# Substitutions in a minibinder against a bacterial RidA family protein

The target, a bacterial RidA family protein: MADIERSEPYAGLMHLSVAHGDTIYLAGIVADELGADMEGQTRDVLRQLDELAASHGLDRSRVLTATIFITDMAEKPAMNRAWQEFFDAAQLPTRATIGVADLGPGVRLEMVATLGR

The starting minibinder, 94 residues long: SDEPSYRLRNSFELLPEGRARIRVRLVRPDGTVAEERERTFRAEPSQRAELMRLGARLKRRAMALTAGRGITPEQYEEHVAEGDREIDEFEAAQ

In silico complex, binder last:
Amino acid sequence: MADIERSEPYAGLMHLSVAHGDTIYLAGIVADELGADMEGQTRDVLRQLDELAASHGLDRSRVLTATIFITDMAEKPAMNRAWQEFFDAAQLPTRATIGVADLGPGVRLEMVATLGR
Amino acid sequence: SDEPSYRLRNSFELLPEGRARIRVRLVRPDGTVAEERERTFRAEPSQRAELMRLGARLKRRAMALTAGRGITPEQYEEHVAEGDREIDEFEAAQ
Repeated sequence: MADIERSEPYAGLMHLSVAHGDTIYLAGIVADELGADMEGQTRDVLRQLDELAASHGLDRSRVLTATIFITDMAEKPAMNRAWQEFFDAAQLPTRATIGVADLGPGVRLEMVATLGR
Repeated sequence: SDEPSYRLRNSFELLPEGRARIRVRLVRPDGTVAEERERTFRAEPSQRAELMRLGARLKRRAMALTAGRGITPEQYEEHVAEGDREIDEFEAAQ
């Protein structure tokens, strides 16, 4: 039975990451700088993904899948530009993009990703 | 070198009456706490989302700093100082 690894809870609500065996599940990521446009917020989220991967000794090539919630599908091309800038085409994770009504004030996207170690 | 390799432990807690607590601990290789810094402060309800992002950012930074070989006491002090500035800025924005 593979172990489950957790750090201390975040805000009494969740963990920022949970590892089970070779798989690491990340909490949803939103931009730190909410004044940015979609491209900027996407870069911000992807930078945080790198940081979280690094905290487990991994890099972006170890991202397995991402589910991305966005509030305006017209902005998907801007998200895609930042995404393509970030990932090597040969190492792209799986992806789903889902339109939602609201993610809170100023938030254009939230990403849920999974890593493989 | 004989200098021990320390770990960082950040915690972020929501407390009653709109308060938050951020704790930073410097942990020795044997698991005991060498140093601890704590900030308790208030956040207006309208700033709850910004507060959550602040807490997550500081915790992520600590996770990244302590991943590999660990840290020195100097790096701990730098992390605490950086966090204190961000908390001060958050409070000033209220």

The site on the target combines a loop carrying Glu8, Tyr10 and Ala11, a second loop carrying Asp32 and Leu34, and a helix presenting Gln48, Glu51, Leu52 and Ser55. The binder faces it mainly with its first strand and first helix. All structures and outcomes here are computed predictions, with no affinity measurements behind them.

Each step makes substitutions in the parent, the best binder so far.

## Step 1: Arg53Phe

Arg53, in the binder's first helix, rests against target Leu34. What does Arg53Phe do to target engagement?

Result: Engagement is predicted to be much weaker, and the variant has no reliable placement on the target. A rigid ring may fit poorly where a flexible arginine lies.

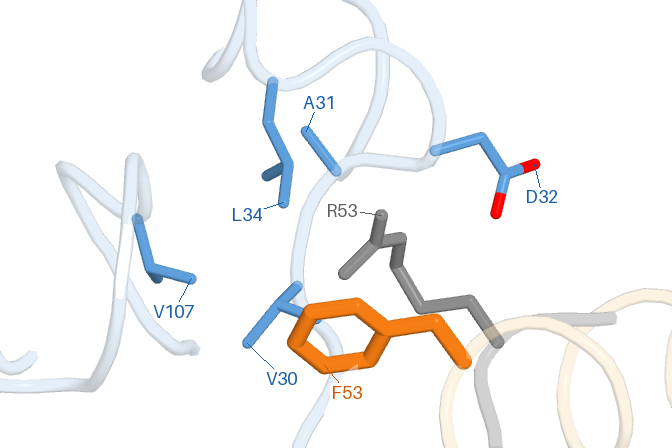
Arg53Phe, with the old side chain gray, the new one orange, and target residues including Val30, Asp32 and Leu34 blue. Throughout, dashed lines are the polar contacts of just the one model drawn; the text follows the consensus of the predictions, so the two can differ.

## Step 2: Arg53Thr

Arg53Thr puts a short polar side chain at the same contact with target Leu34. Does it help, hurt or make no difference?

Result: It hurts predicted binding, though less than phenylalanine, and the pose is uncertain. Both losses suggest that arginine's reach or charge matters.

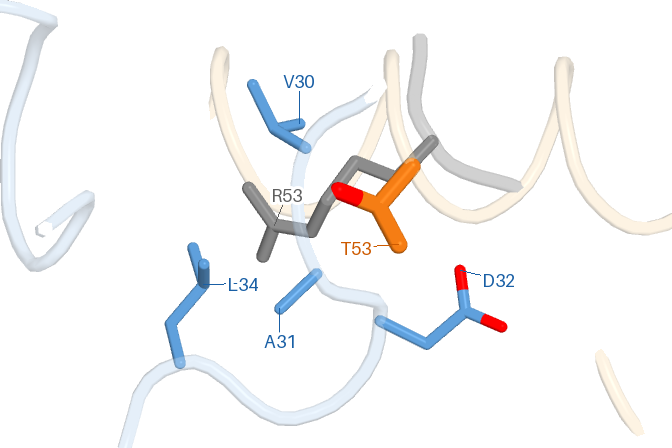
Arg53Thr with target Val30, Ala31, Asp32 and Leu34.

## Step 3: Ser11Tyr and Met63Tyr

Binder Ser11, in the first strand, grazes target Glu8, while Met63, in the first helix, meets target Leu16 and Ser55. Would a variant with tyrosine at both outcompete the parent?

Result: No, it is expected to lose badly. No dependable pose emerges, and either ring could be crowding the interface.

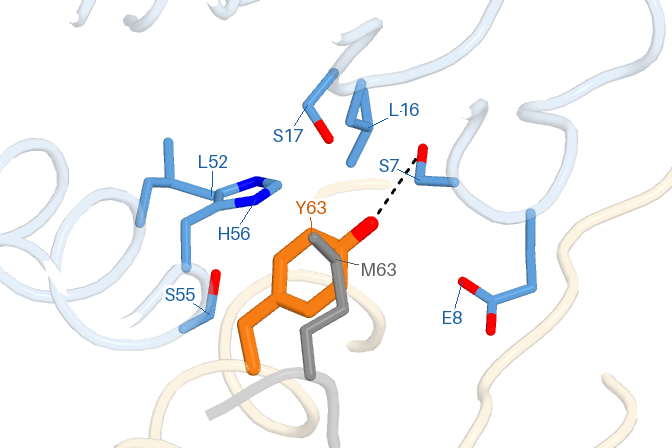
Met63Tyr among target residues including Leu16, Leu52 and Ser55.

## Step 4: Arg9Tyr and Arg57His

The binder's strand residue Arg9 forms a salt bridge with target Glu8, and its helix residue Arg57 forms one with target Asp32. Do Arg9Tyr and Arg57His improve recognition?

Result: No, predicted recognition worsens sharply, leaving the pose unresolved. Losing charge pairing with the acidic loops is a likely cause, though the two effects cannot be separated.

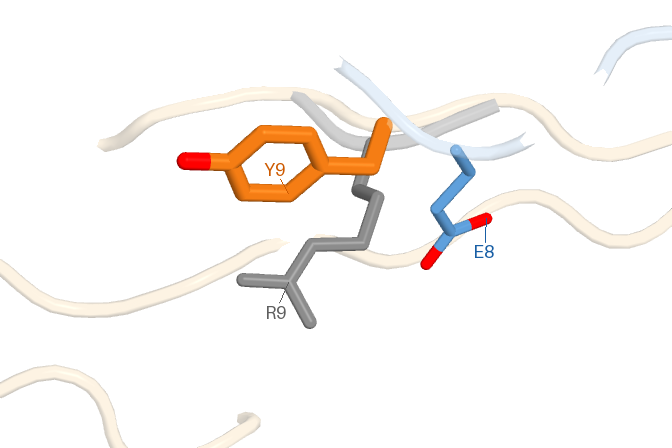
Arg9Tyr, overlaid on the parent's pose, with target Glu8.

## Step 5: Arg25Glu and Ala56Leu

Binder Arg25, in the second strand, brushes target Glu8, and Ala56, in the first helix, lies against target Tyr10. Which way does affinity move with Arg25Glu and Ala56Leu?

Result: Computed affinity moves steeply downward, with no trustworthy pose. Glutamate might repel target Glu8, leucine might crowd target Tyr10, or both.

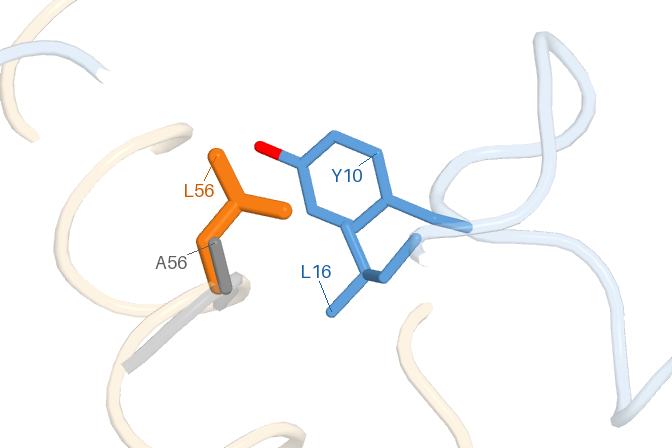
Ala56Leu, overlaid on the parent's pose, with target Tyr10 and Leu16.

## Step 6: Met52Leu and Arg61Glu

In the binder's first helix, Met52 contacts target Tyr10 and Ala11, and its backbone hydrogen-bonds to that tyrosine. Binder Arg61 only skims target Glu51. What follows for engagement from Met52Leu and Arg61Glu?

Result: Much weaker engagement is predicted, and the new contacts are uncertain. Branched leucine may fit the loop poorly, or glutamate may repel target Glu51.

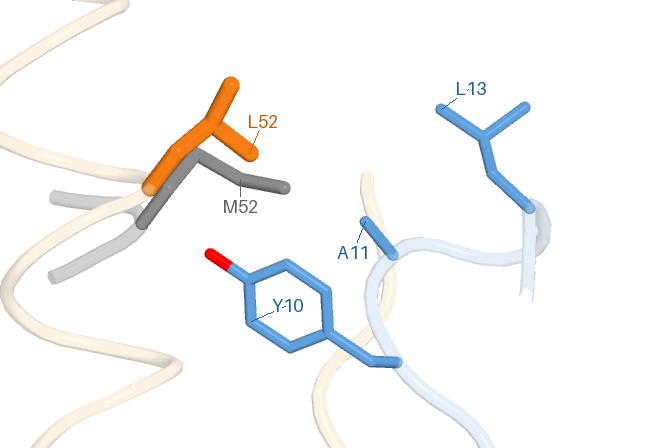
Met52Leu with target Tyr10, Ala11 and Leu13.

## Step 7: Ala43Thr and Met52Phe

Ala43, in a binder loop, has no lasting target contact, whereas binder Met52 meets target Tyr10 and Ala11. Is Ala43Thr with Met52Phe helpful, harmful or neutral?

Result: It is predicted to be harmful, and the variant cannot be placed reliably. Losing methionine's pliable fit is the likelier cause, but Ala43Thr is not excluded.

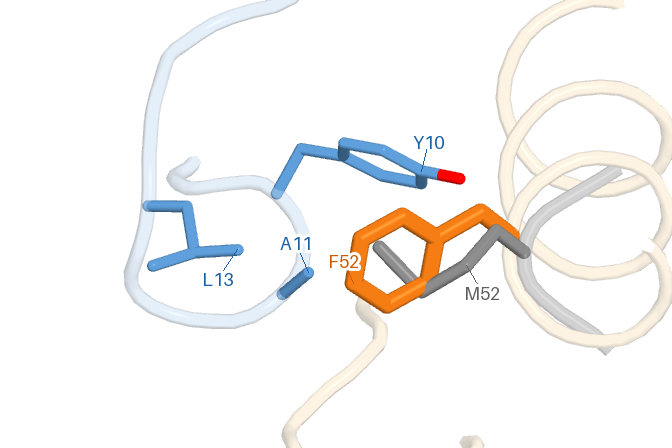
Met52Phe with target Tyr10, Ala11 and Leu13.

## Step 8: Phe12Ile and Ala56Leu

Binder Phe12, in the first strand, lies against target Tyr10 and Ala11 and shares a backbone hydrogen bond with the latter. Binder Ala56 touches the same tyrosine. Would Phe12Ile with Ala56Leu outcompete the parent?

Result: No, it is predicted to lose heavily, without a settled pose. Both variants containing Ala56Leu fare badly, which suggests limited room there, although neither isolates it.

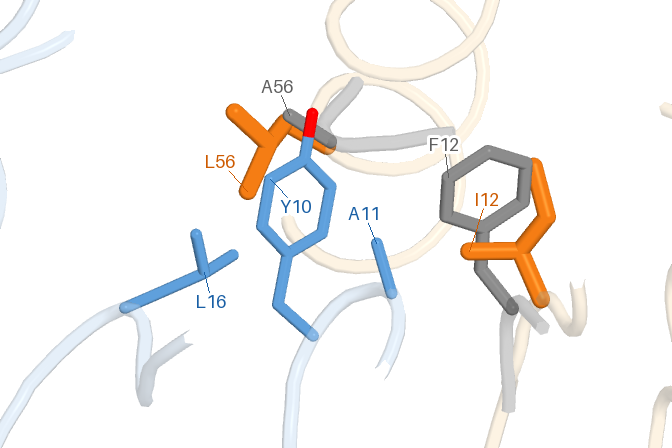
Phe12Ile and Ala56Leu, overlaid on the parent's pose, with target Tyr10, Ala11 and Leu16.

## Step 9: Gly55Asn

Gly55, in the binder's first helix, makes glancing contact with target Tyr10. Does Gly55Asn improve recognition?

Result: No, modelled recognition worsens greatly, and the pose becomes uncertain. Having no side chain here probably lets the helix approach the tyrosine closely.

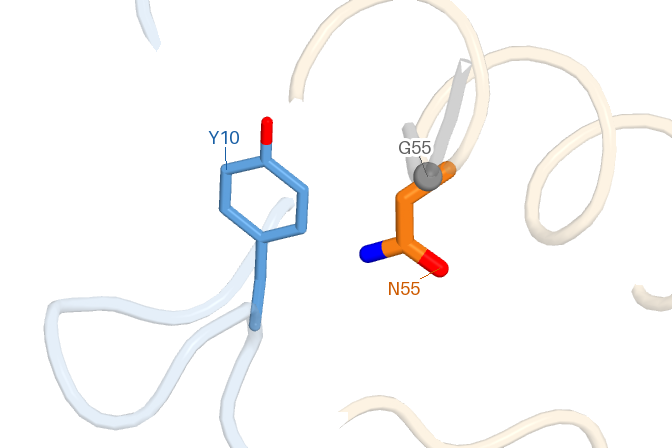
Gly55Asn, overlaid on the parent's pose, with target Tyr10.

## Step 10: Asn10Asp

Binder Asn10, in the first strand, lightly touches target Glu8. Where does affinity go with Asn10Asp?

Result: Predicted affinity stays about level, so the starting design remains the parent. Aspartate keeps the same marginal contact, perhaps too slight for its charge to matter.

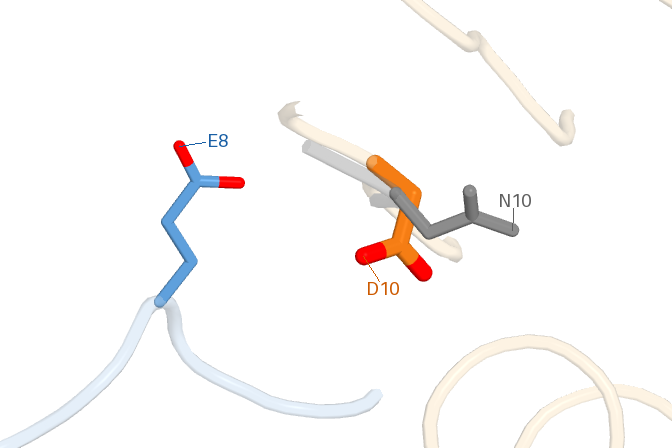
Asn10Asp with target Glu8.

## Step 11: Lys59Glu and Pro73Arg

Binder Lys59, in the first helix, hydrogen-bonds to the backbone of target Glu8 and touches target Leu16. Pro73, in the binder's second helix, has no steady partner on the target. How do Lys59Glu and Pro73Arg affect engagement?

Result: Engagement is predicted to be much stronger, and both substitutions pass into the new parent. Glu59 retains both contacts and also nestles against target Glu8, while Arg73 makes no lasting contact. A carboxylate may suit that loop's backbone better, or replacing proline may benefit the second helix. Neither substitution can take sole credit.

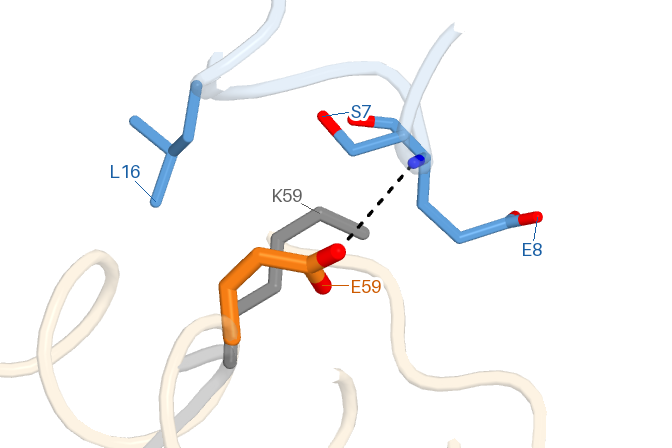
Lys59Glu with target Ser7, Glu8 and Leu16.

## Step 12: Phe12Trp

Binder Phe12 still contacts target Tyr10 and Ala11, with a backbone hydrogen bond to the alanine. Does Phe12Trp help, hurt or change nothing?

Result: It hurts predicted binding severely. Trp12 touches target Tyr10 but loses both the packing and the hydrogen bond with target Ala11. Binder Glu59 loses its packing against target Glu8, although the backbone of binder Ala56 gains a hydrogen bond to target Tyr10. The larger ring plausibly pries strand and loop apart.

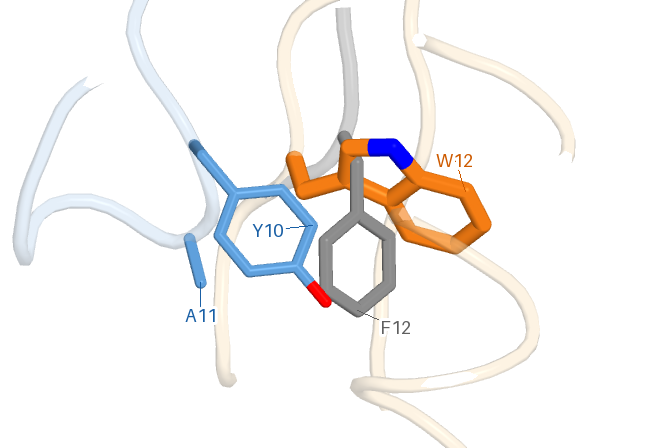
Phe12Trp with target Tyr10 and Ala11.

## Step 13: Leu14Arg

Leu14, in the binder's first strand, sits against target Ala11. Would Leu14Arg outcompete the parent?

Result: No, it is expected to lose. Arginine keeps that contact, so the contacts alone do not explain the decline. A charge may be unwelcome beside this nonpolar patch.

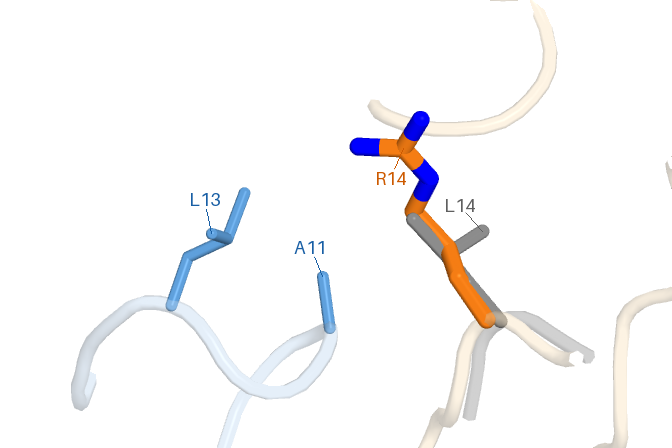
Leu14Arg with target Ala11 and Leu13.

## Step 14: Met63Tyr

In the present parent, binder Met63 lies against target Ser7 and Leu52. Does Met63Tyr alone improve recognition?

Result: No, predicted recognition is far worse, with no reliable pose. This spot probably accommodates a slender, flexible chain better than a ring, which could also contribute to the loss in step 3.

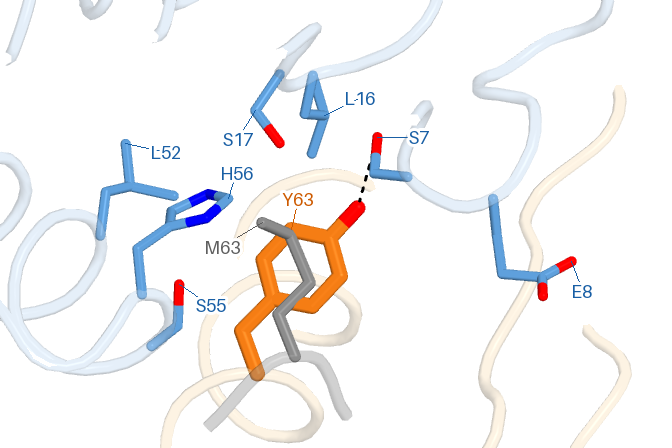
Met63Tyr among target residues including Ser7, Leu16 and Leu52.

## Step 15: Arg53Asp and Met63Phe

Binder Arg53 contacts target Leu34, and binder Met63 contacts target Ser7 and Leu52. In which direction do Arg53Asp and Met63Phe move affinity?

Result: Predicted affinity falls a long way, and the binder's placement is unclear. Aspartate sacrifices reach and positive charge near target Asp32, while phenylalanine brings another ring to position 63. Either could be responsible.

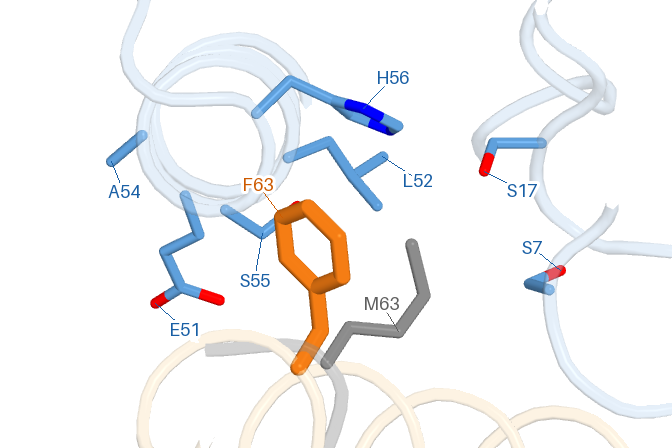
Met63Phe, overlaid on the parent's pose, with target residues including Ser7, Leu52 and Ser55.

## Step 16: Asn10Thr

Binder Asn10 still only grazes target Glu8. What is the consequence of Asn10Thr for engagement?

Result: Stronger engagement is predicted, and this variant becomes the parent. Thr10 itself hardly meets the target, but binder Arg25 gains a salt bridge with target Glu8. Binder Glu59 shifts its packing from target Glu8 and Leu16 to Tyr10, and binder Arg57 loses packing against target Asp32 while keeping their salt bridge. Threonine favors strands more than asparagine or aspartate does, so it may act by steadying the sheet.

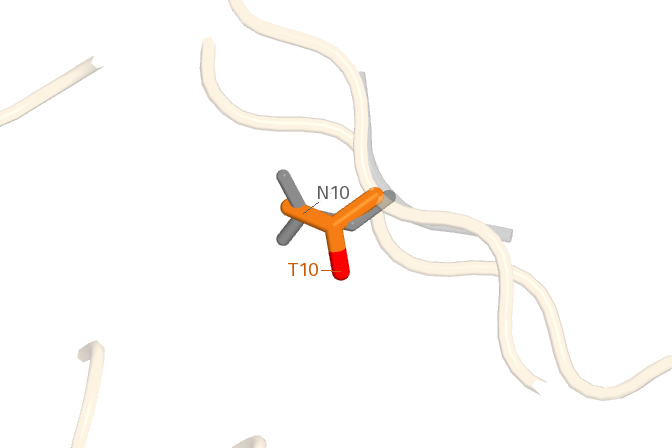
Asn10Thr, with no target residue near enough to be drawn.

## Step 17: Gly83Ala

Gly83, in the binder's second helix, makes no persistent target contact. Is Gly83Ala helpful, harmful or neutral?

Result: It is predicted to be roughly neutral and is not kept. Ala83 also stays clear of the target. Binder Arg57 regains packing against target Asp32 and binder Arg25 loses its bridge to target Glu8, changes that may be minor or may offset each other.

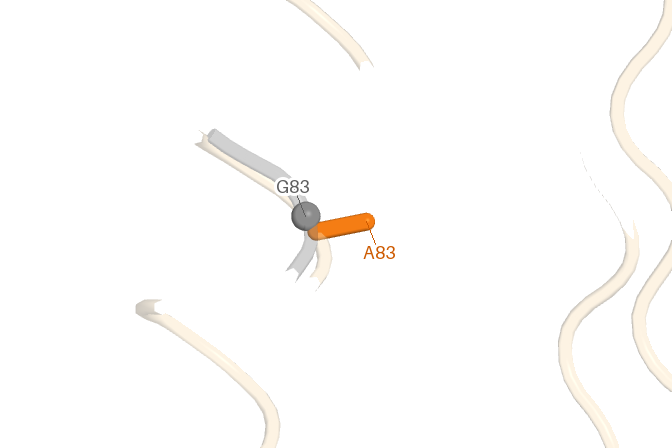
Gly83Ala, with no target residue near enough to be drawn.

## The design with Asn10Thr, Lys59Glu and Pro73Arg

The best design overall comes from step 16. It has a confidently modelled interface and is predicted to bind far better than the start.

Its sequence: SDEPSYRLRTSFELLPEGRARIRVRLVRPDGTVAEERERTFRAEPSQRAELMRLGARLERRAMALTAGRGITREQYEEHVAEGDREIDEFEAAQ

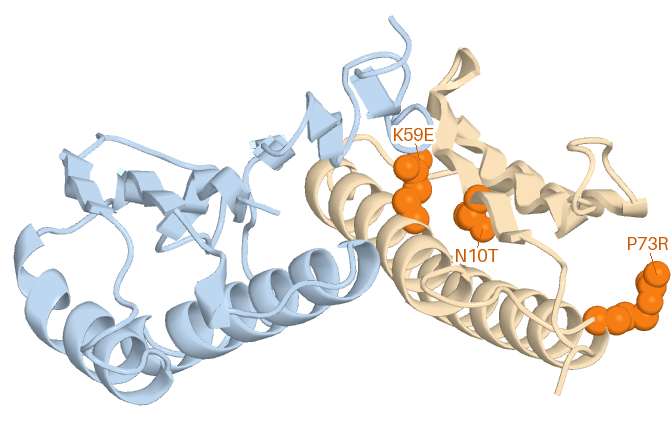
The whole final complex, target pale blue and binder pale orange, with Asn10Thr, Lys59Glu and Pro73Arg as orange spheres.

## What this target wants from a binder

The predictions favor a close fit around target Tyr10 and Ala11. On the binder, that means phenylalanine at 12 with its backbone hydrogen bond, nonpolar leucine at 14 and glycine at 55. Flexible Met52 and small Ala56 also appear preferred, though that evidence comes from paired substitutions.

Around this core, binder arginines meet the target's acidic loops: Arg25 pairs with target Glu8, Arg9 lies against it, and Arg57 and the untested Arg60 pair with target Asp32. Long, flexible binder side chains cover the flanks, Arg53 against target Val30 and Leu34, and Met63 against target Ser7 and Leu52. The predictions also favor strand-forming threonine at binder position 10, and Glu59 together with Arg73.

They argue against extra bulk at binder positions 12 and 55, arginine at 14, aromatic rings at 63, and short or aromatic replacements for Arg53.